Student: Which surface of peptidyl-prolyl cis-trans isomerase C does this minibinder cover? Here are the sequences.

Target: MANKVKASHILVDKHSQAEKIHDQVTKHNFSNLAKNFSTCPSRKKGGNLGEFGRGQMVKEFDKVVFAMEVGEISKPVKTKFGYHIIMRTK

Starting binder: SAYEKKIRKLVEGKSISELAEIVKELVSQFEKKKLSFRNFMIAMKILLKIGEKEGNGLFLFVSLATEDVLVNGGISRKMAKKIVSDLIDD

The predicted pose of the binder on its target:
Amino acid sequence: MANKVKASHILVDKHSQAEKIHDQVTKHNFSNLAKNFSTCPSRKKGGNLGEFGRGQMVKEFDKVVFAMEVGEISKPVKTKFGYHIIMRTK
Amino acid sequence: SAYEKKIRKLVEGKSISELAEIVKELVSQFEKKKLSFRNFMIAMKILLKIGEKEGNGLFLFVSLATEDVLVNGGISRKMAKKIVSDLIDD
């Protein structure tokens, strides 16, 4: 079980927008989609959140990202802040 | 955006005391789900820029208020500081 991960995300207000993003997102275009659509300030870094351990992100986000394989992109994940598309990079 | 223009009008010419009360009201609106995360963060960015120019306690107050909102939503203080740092640079 990994103690730390590295991930990027795209955060949007609406589930429908998150679904549309998920339908078109790839590892190649993830950064550009984050810059264009994300409500999180990490958008300026292509959605890059850097490295973090368990408990550093919200519970719903944490549960998903630590279960992902490296290179995987998640389906939309609901939190208090909106809907996240998560890409695990380490 | 229309919200950005609305906030700039609201904060124009306000004292530090009045701006601090506006920050508290915006936090309350977000916590009560009357304000989206997108618009909350737009407002906090505008207020951070004002605090940066004024060189008074407003910048720190807004920074801490934004961190507190993120922490209350379940994000660690460490991650919240990263997000606020990105907001300042956005």

Tutor: It covers a nonpolar patch including target Leu11, Pro41, Met57, Val58 and Phe81, bordered by charged Asp13, Lys44, Lys45 and Lys80. All structures and outcomes here are computed, with no experimental confirmation. Each variant is compared with the parent sequence, the best binder so far, and its edits are dropped unless I say they stay.

Student: What does Glu31Gln + Asp86Gln do?

Tutor: It is predicted to diminish binding greatly. Binder Glu31 in helix 2 and Asp86 in helix 5 form salt bridges with target Lys80 and Lys45, respectively. Neutral glutamines lose those, and Gln86's new hydrogen bond to the target Ser42 backbone apparently cannot compensate.

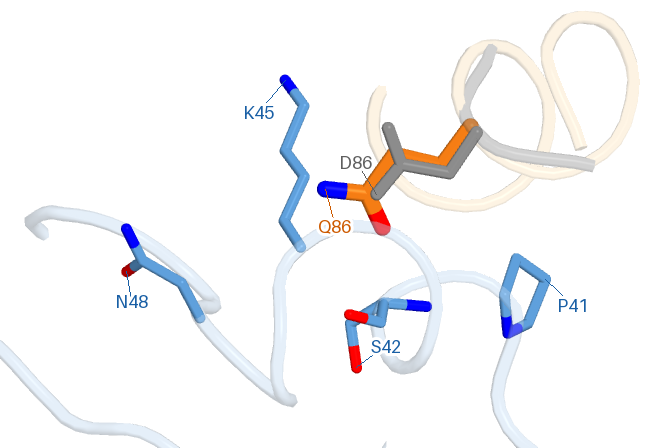
Asp86Gln, with the old side chain gray, the new one orange, and target Pro41, Ser42 and Lys45 blue. Here and below, any dashes link polar atoms that lie close in one sampled model; the text follows the consensus of the predictions, so the two can differ.

Student: And Ile75Tyr + Ile83Phe?

Tutor: This variant is expected to be a stronger binder and becomes the parent sequence. In a binder loop, Tyr75 keeps isoleucine's contacts with target Val58 and Phe81 and adds Met57. In helix 5, Phe83 trades target Pro41 for Cys40 and Leu49. The rings may fill this nonpolar surface better, though neither earns separate credit.

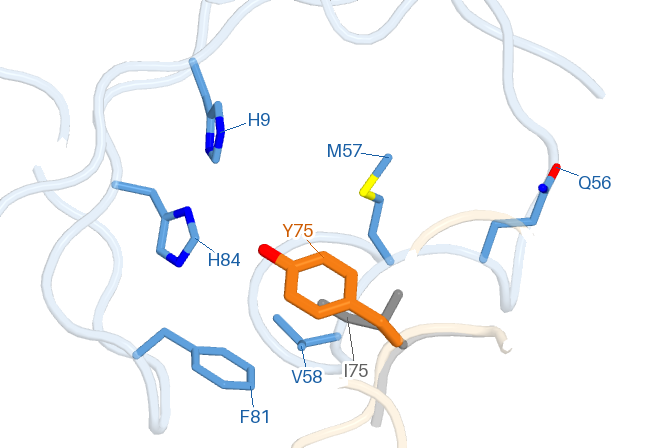
Ile75Tyr beside target Met57, Val58 and Phe81.

Student: How about Arg38Pro + Asn72Ser?

Tutor: Expect a much weaker binder, with no reliable placement on the target. Arg38 in binder helix 3 normally holds target Asp13 through a salt bridge and a backbone hydrogen bond, while binder Asn72 only grazes target Lys80. Proline lacks both the charge and the backbone NH, a plausible cause.

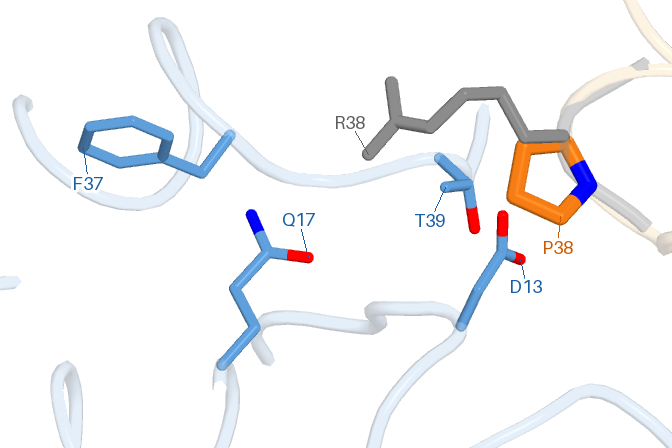
Arg38Pro overlaid on the parent pose, near target Asp13, Phe37 and Thr39.

Student: What about Leu26His + Lys78Ser?

Tutor: The pair is predicted to boost binding, so both stay. Binder position 26 in helix 2 makes no lasting contact either way, and position 78 in helix 5 still just brushes target Gln56. Binder Arg38 even loses its salt bridge, so the contacts don't explain the gain.

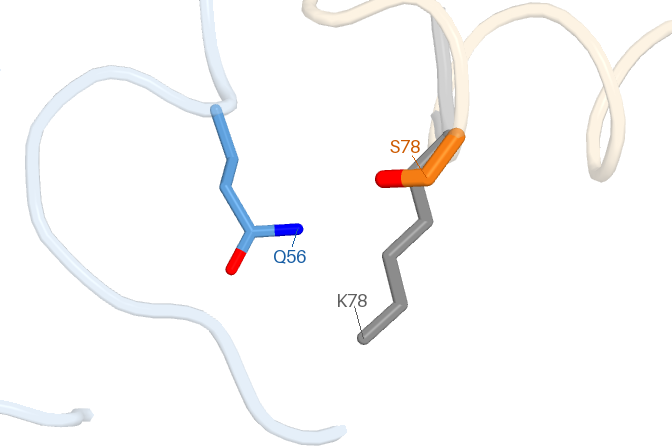
Lys78Ser beside target Gln56.

Student: Gly73Lys + Met79Leu?

Tutor: These edits are expected to reduce affinity sharply, and the binder's position becomes uncertain. Gly73 in binder helix 4 lies close to target Val58, Lys80 and Phe81, where lysine could bring crowding and charge repulsion. Branched leucine might also fit target Met57 less well than the binder's flexible Met79.

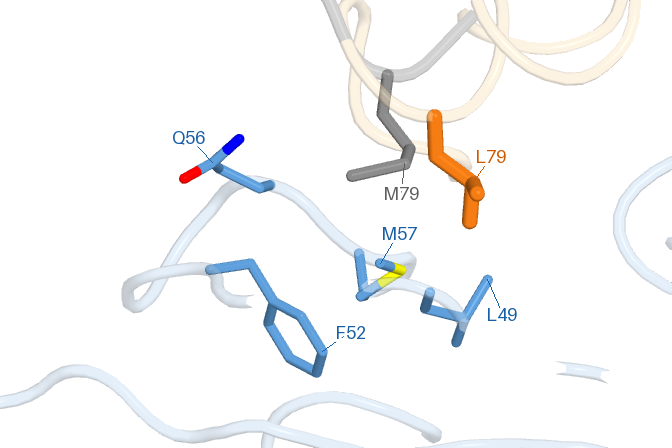
Met79Leu overlaid on the parent pose, near target Gln56 and Met57.

Student: What happens with Arg38Glu + Val69Ala?

Tutor: Predicted binding diminishes steeply, and no dependable complex emerges. Glutamate replaces an arginine resting against target Thr39 and brings negative charge near target Asp13, which probably repels it. Alanine in helix 4 may also forfeit valine's light touch on target Phe81.

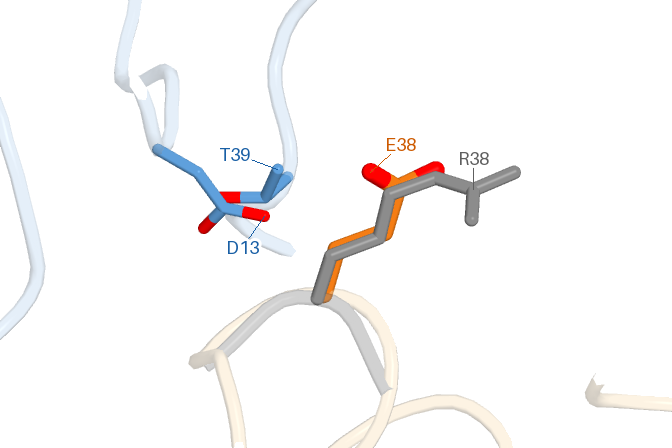
Arg38Glu overlaid on the parent pose, near target Asp13 and Thr39.

Student: And Ser76Gln + Phe83Pro?

Tutor: A far weaker binder is expected, without a trustworthy docking. In the parent sequence, loop residue Ser76 pairs backbone to backbone with target Gln56, and binder Phe83 covers target Cys40 and Leu49. Proline removes that ring and probably distorts helix 5, though glutamine may contribute.

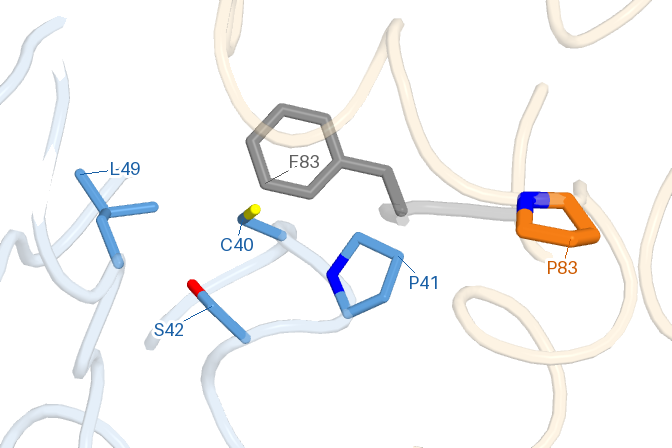
Phe83Pro overlaid on the parent pose, near target Cys40 and Leu49.

Student: How does Leu70Phe + Phe83Gln fare?

Tutor: It is predicted to diminish binding substantially. Binder position 70 in helix 4 meets target Phe81 with either side chain, but Gln83 only skims target Cys40, Pro41 and Leu49. Losing the nonpolar packing at 83 seems the likelier cause.

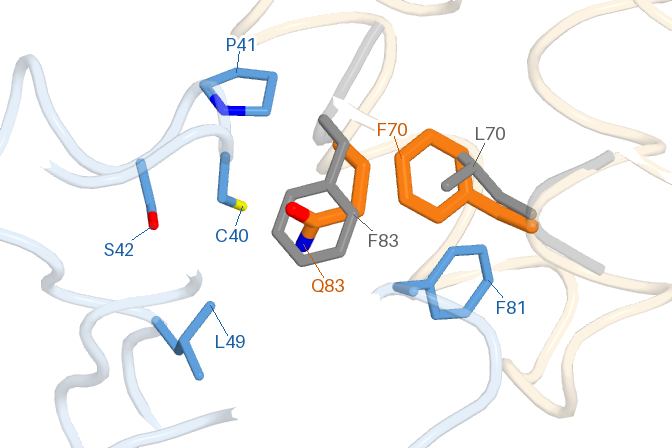
Leu70Phe + Phe83Gln among target Cys40, Pro41, Leu49 and Phe81.

Student: Asn56Ala + Tyr75Ile?

Tutor: That is expected to reduce affinity greatly. Binder Ile75 keeps target Phe81 but gives up tyrosine's contacts with Met57 and Val58, suggesting that the ring's reach matters. Binder loop position 56 has no stable target contact before or after, although it could affect folding.

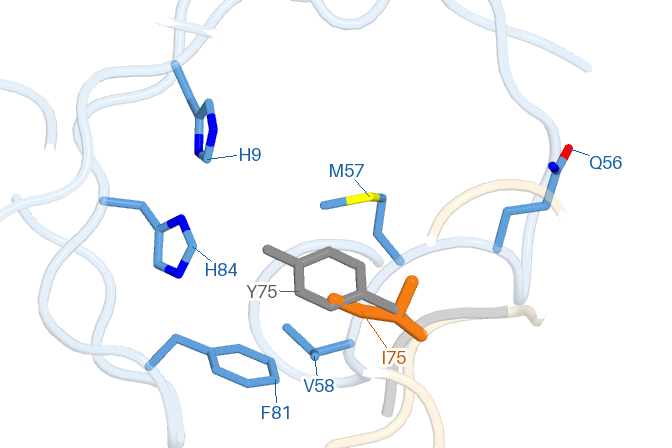
Tyr75Ile beside target Met57, Val58 and Phe81.

Student: What of Leu70Gln + Gly73Arg?

Tutor: The prediction is a much weaker binder that cannot be placed with confidence. Both binder positions border target Phe81. Glutamine makes leucine's nonpolar contact polar, and arginine, like lysine earlier, may be too bulky and positive beside target Lys80.

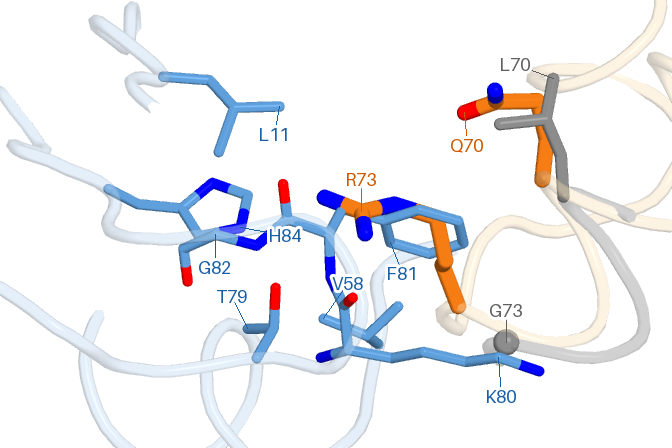
Leu70Gln + Gly73Arg overlaid on the parent pose, near target Val58, Lys80 and Phe81.

Student: And Ser76Phe + Leu87Gly?

Tutor: Binding is predicted to diminish severely, leaving the arrangement unresolved. A bulky ring may disturb binder Ser76's backbone pairing with target Gln56. Glycine removes the leucine that lies against target Pro41 and could loosen helix 5.

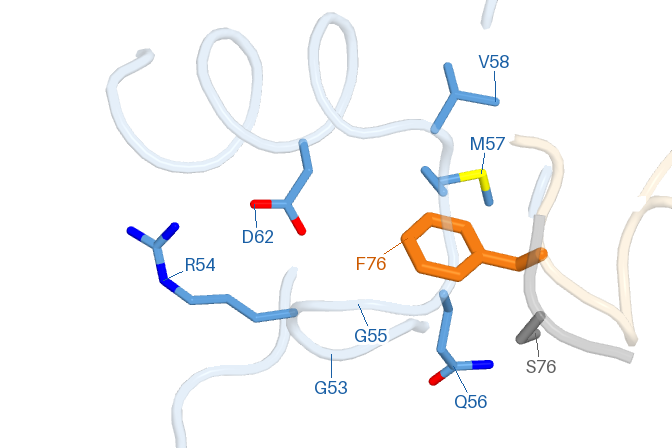
Ser76Phe overlaid on the parent pose, near target Gly55, Gln56 and Met57.

Student: What does Phe30Ile + Phe37Val do?

Tutor: It is expected to reduce affinity heavily, with no convincing bound structure. Binder Phe30 in helix 2 normally leans on target Lys80 and Phe81, and binder Phe37 in helix 3 on target Leu11 and Phe81. The smaller, beta-branched replacements probably reach less far and suit helices less well.

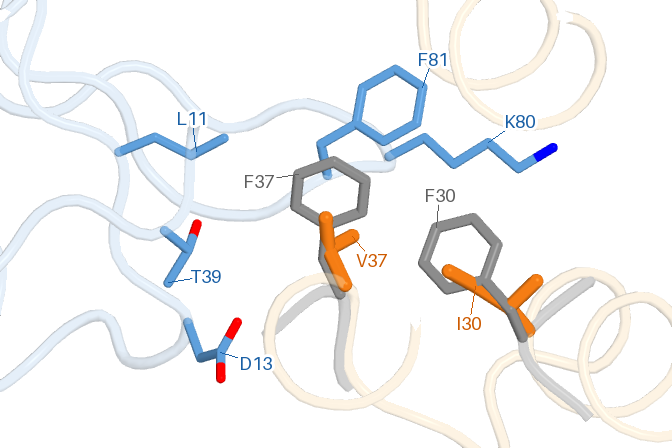
Phe30Ile + Phe37Val overlaid on the parent pose, near target Leu11, Lys80 and Phe81.

Student: Phe30Tyr + Asp89Asn?

Tutor: This is expected to be a far weaker binder, and its orientation is unclear. Tyrosine adds a hydroxyl near target Lys80 and Phe81, perhaps without a hydrogen-bonding partner. Asparagine in helix 5 removes the charge that pairs with target Lys44. Either could be responsible.

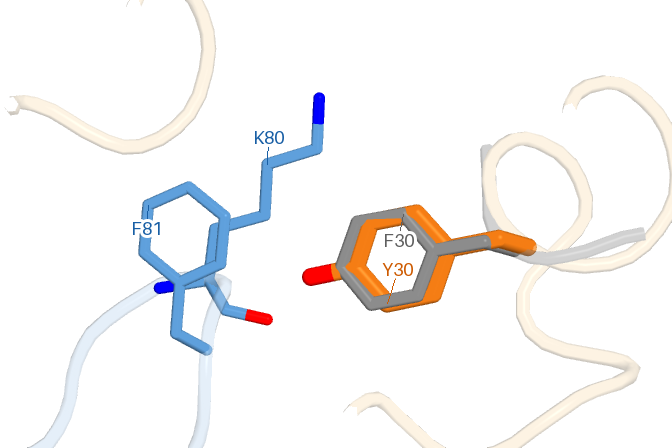
Phe30Tyr overlaid on the parent pose, near target Lys80 and Phe81.

Student: How about Leu64Ser + Met79Phe?

Tutor: Together they are predicted to diminish binding considerably. Binder Phe79 retains methionine's contact with target Met57, and position 64 in helix 4 stays off the interface. Yet binder Met41 and Asp86 lose their packing against target Pro41, and binder Phe83 against target Leu49. A loosened core or the larger ring may shift the helices.

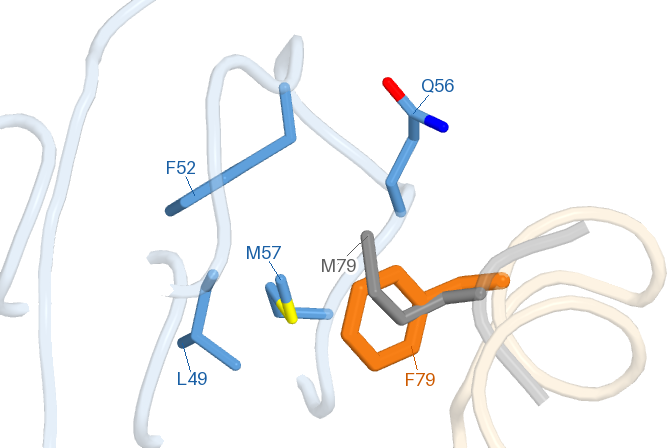
Met79Phe beside target Leu49, Phe52 and Met57.

Student: And Tyr75Leu + Phe83Tyr?

Tutor: Expected affinity is much reduced, with no credible fit. Leucine may not span target Met57, Val58 and Phe81 as tyrosine does, and a hydroxyl at binder position 83 may sit poorly against target Cys40 and Leu49.

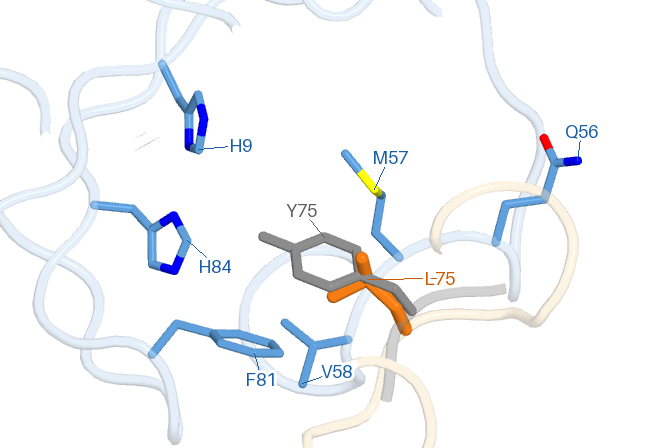
Tyr75Leu beside target Met57, Val58 and Phe81.

Student: What about Ser36Thr + Leu70Phe?

Tutor: The pair is expected to enhance affinity, and both edits stay. Binder loop residue Thr36 settles against target Asp13, which serine hardly reaches. Binder Phe70 keeps target Phe81 and adds Pro41, while binder Phe37 gains target Thr39. Fuller packing probably helps, though neither edit is isolated. This also points toward Phe83Gln as the trouble in the earlier Leu70Phe variant.

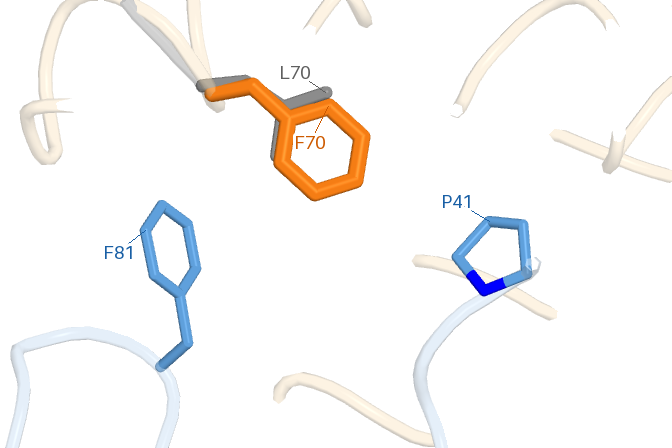
Leu70Phe beside target Pro41 and Phe81.

Student: Which design is best overall?

Tutor: The one carrying Leu26His + Ser36Thr + Leu70Phe + Ile75Tyr + Lys78Ser + Ile83Phe. It is expected to be a far stronger binder than the start, with a confidently modelled interface.

Its sequence: SAYEKKIRKLVEGKSISELAEIVKEHVSQFEKKKLTFRNFMIAMKILLKIGEKEGNGLFLFVSLATEDVFVNGGYSRSMAKKFVSDLIDD

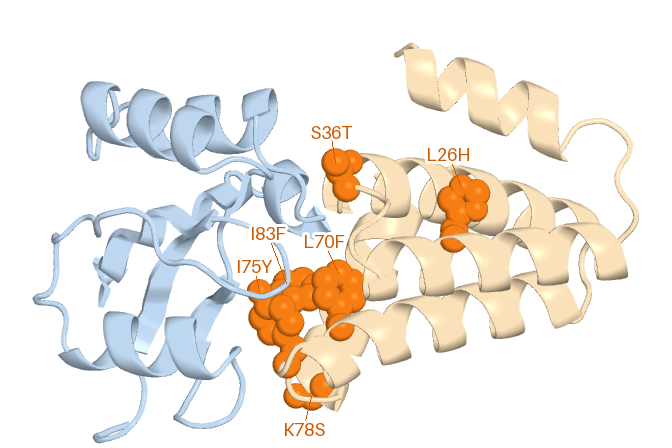
The final complex, with the target pale blue, the binder pale orange and the changed side chains as orange spheres.

Student: So what does this target want from a binder?

Tutor: The predictions favor an aromatic center: binder Phe30, Phe37, Phe70 and Tyr75 around target Phe81, the tyrosine extending to target Met57 and Val58, and binder Phe83 on target Cys40 and Leu49. Nonpolar binder Met41 and Leu87 cover target Pro41, and binder Met79 meets target Met57.

At the rim, they favor acidic binder residues at 31, 86, 89 and 90, facing target Lys80, Lys45, Lys44 and Arg43, respectively. Binder Arg38 and Ser76 supply backbone hydrogen bonds to target Asp13 and Gln56.

Because the edits come in pairs, individual causes remain inferences. Still, the predictions argue against neutralizing the binder's rim acids, shrinking its aromatic residues, making positions 30 or 83 more polar, enlarging Gly73 or Ser76, placing an acid at 38, or putting proline in its interface helices.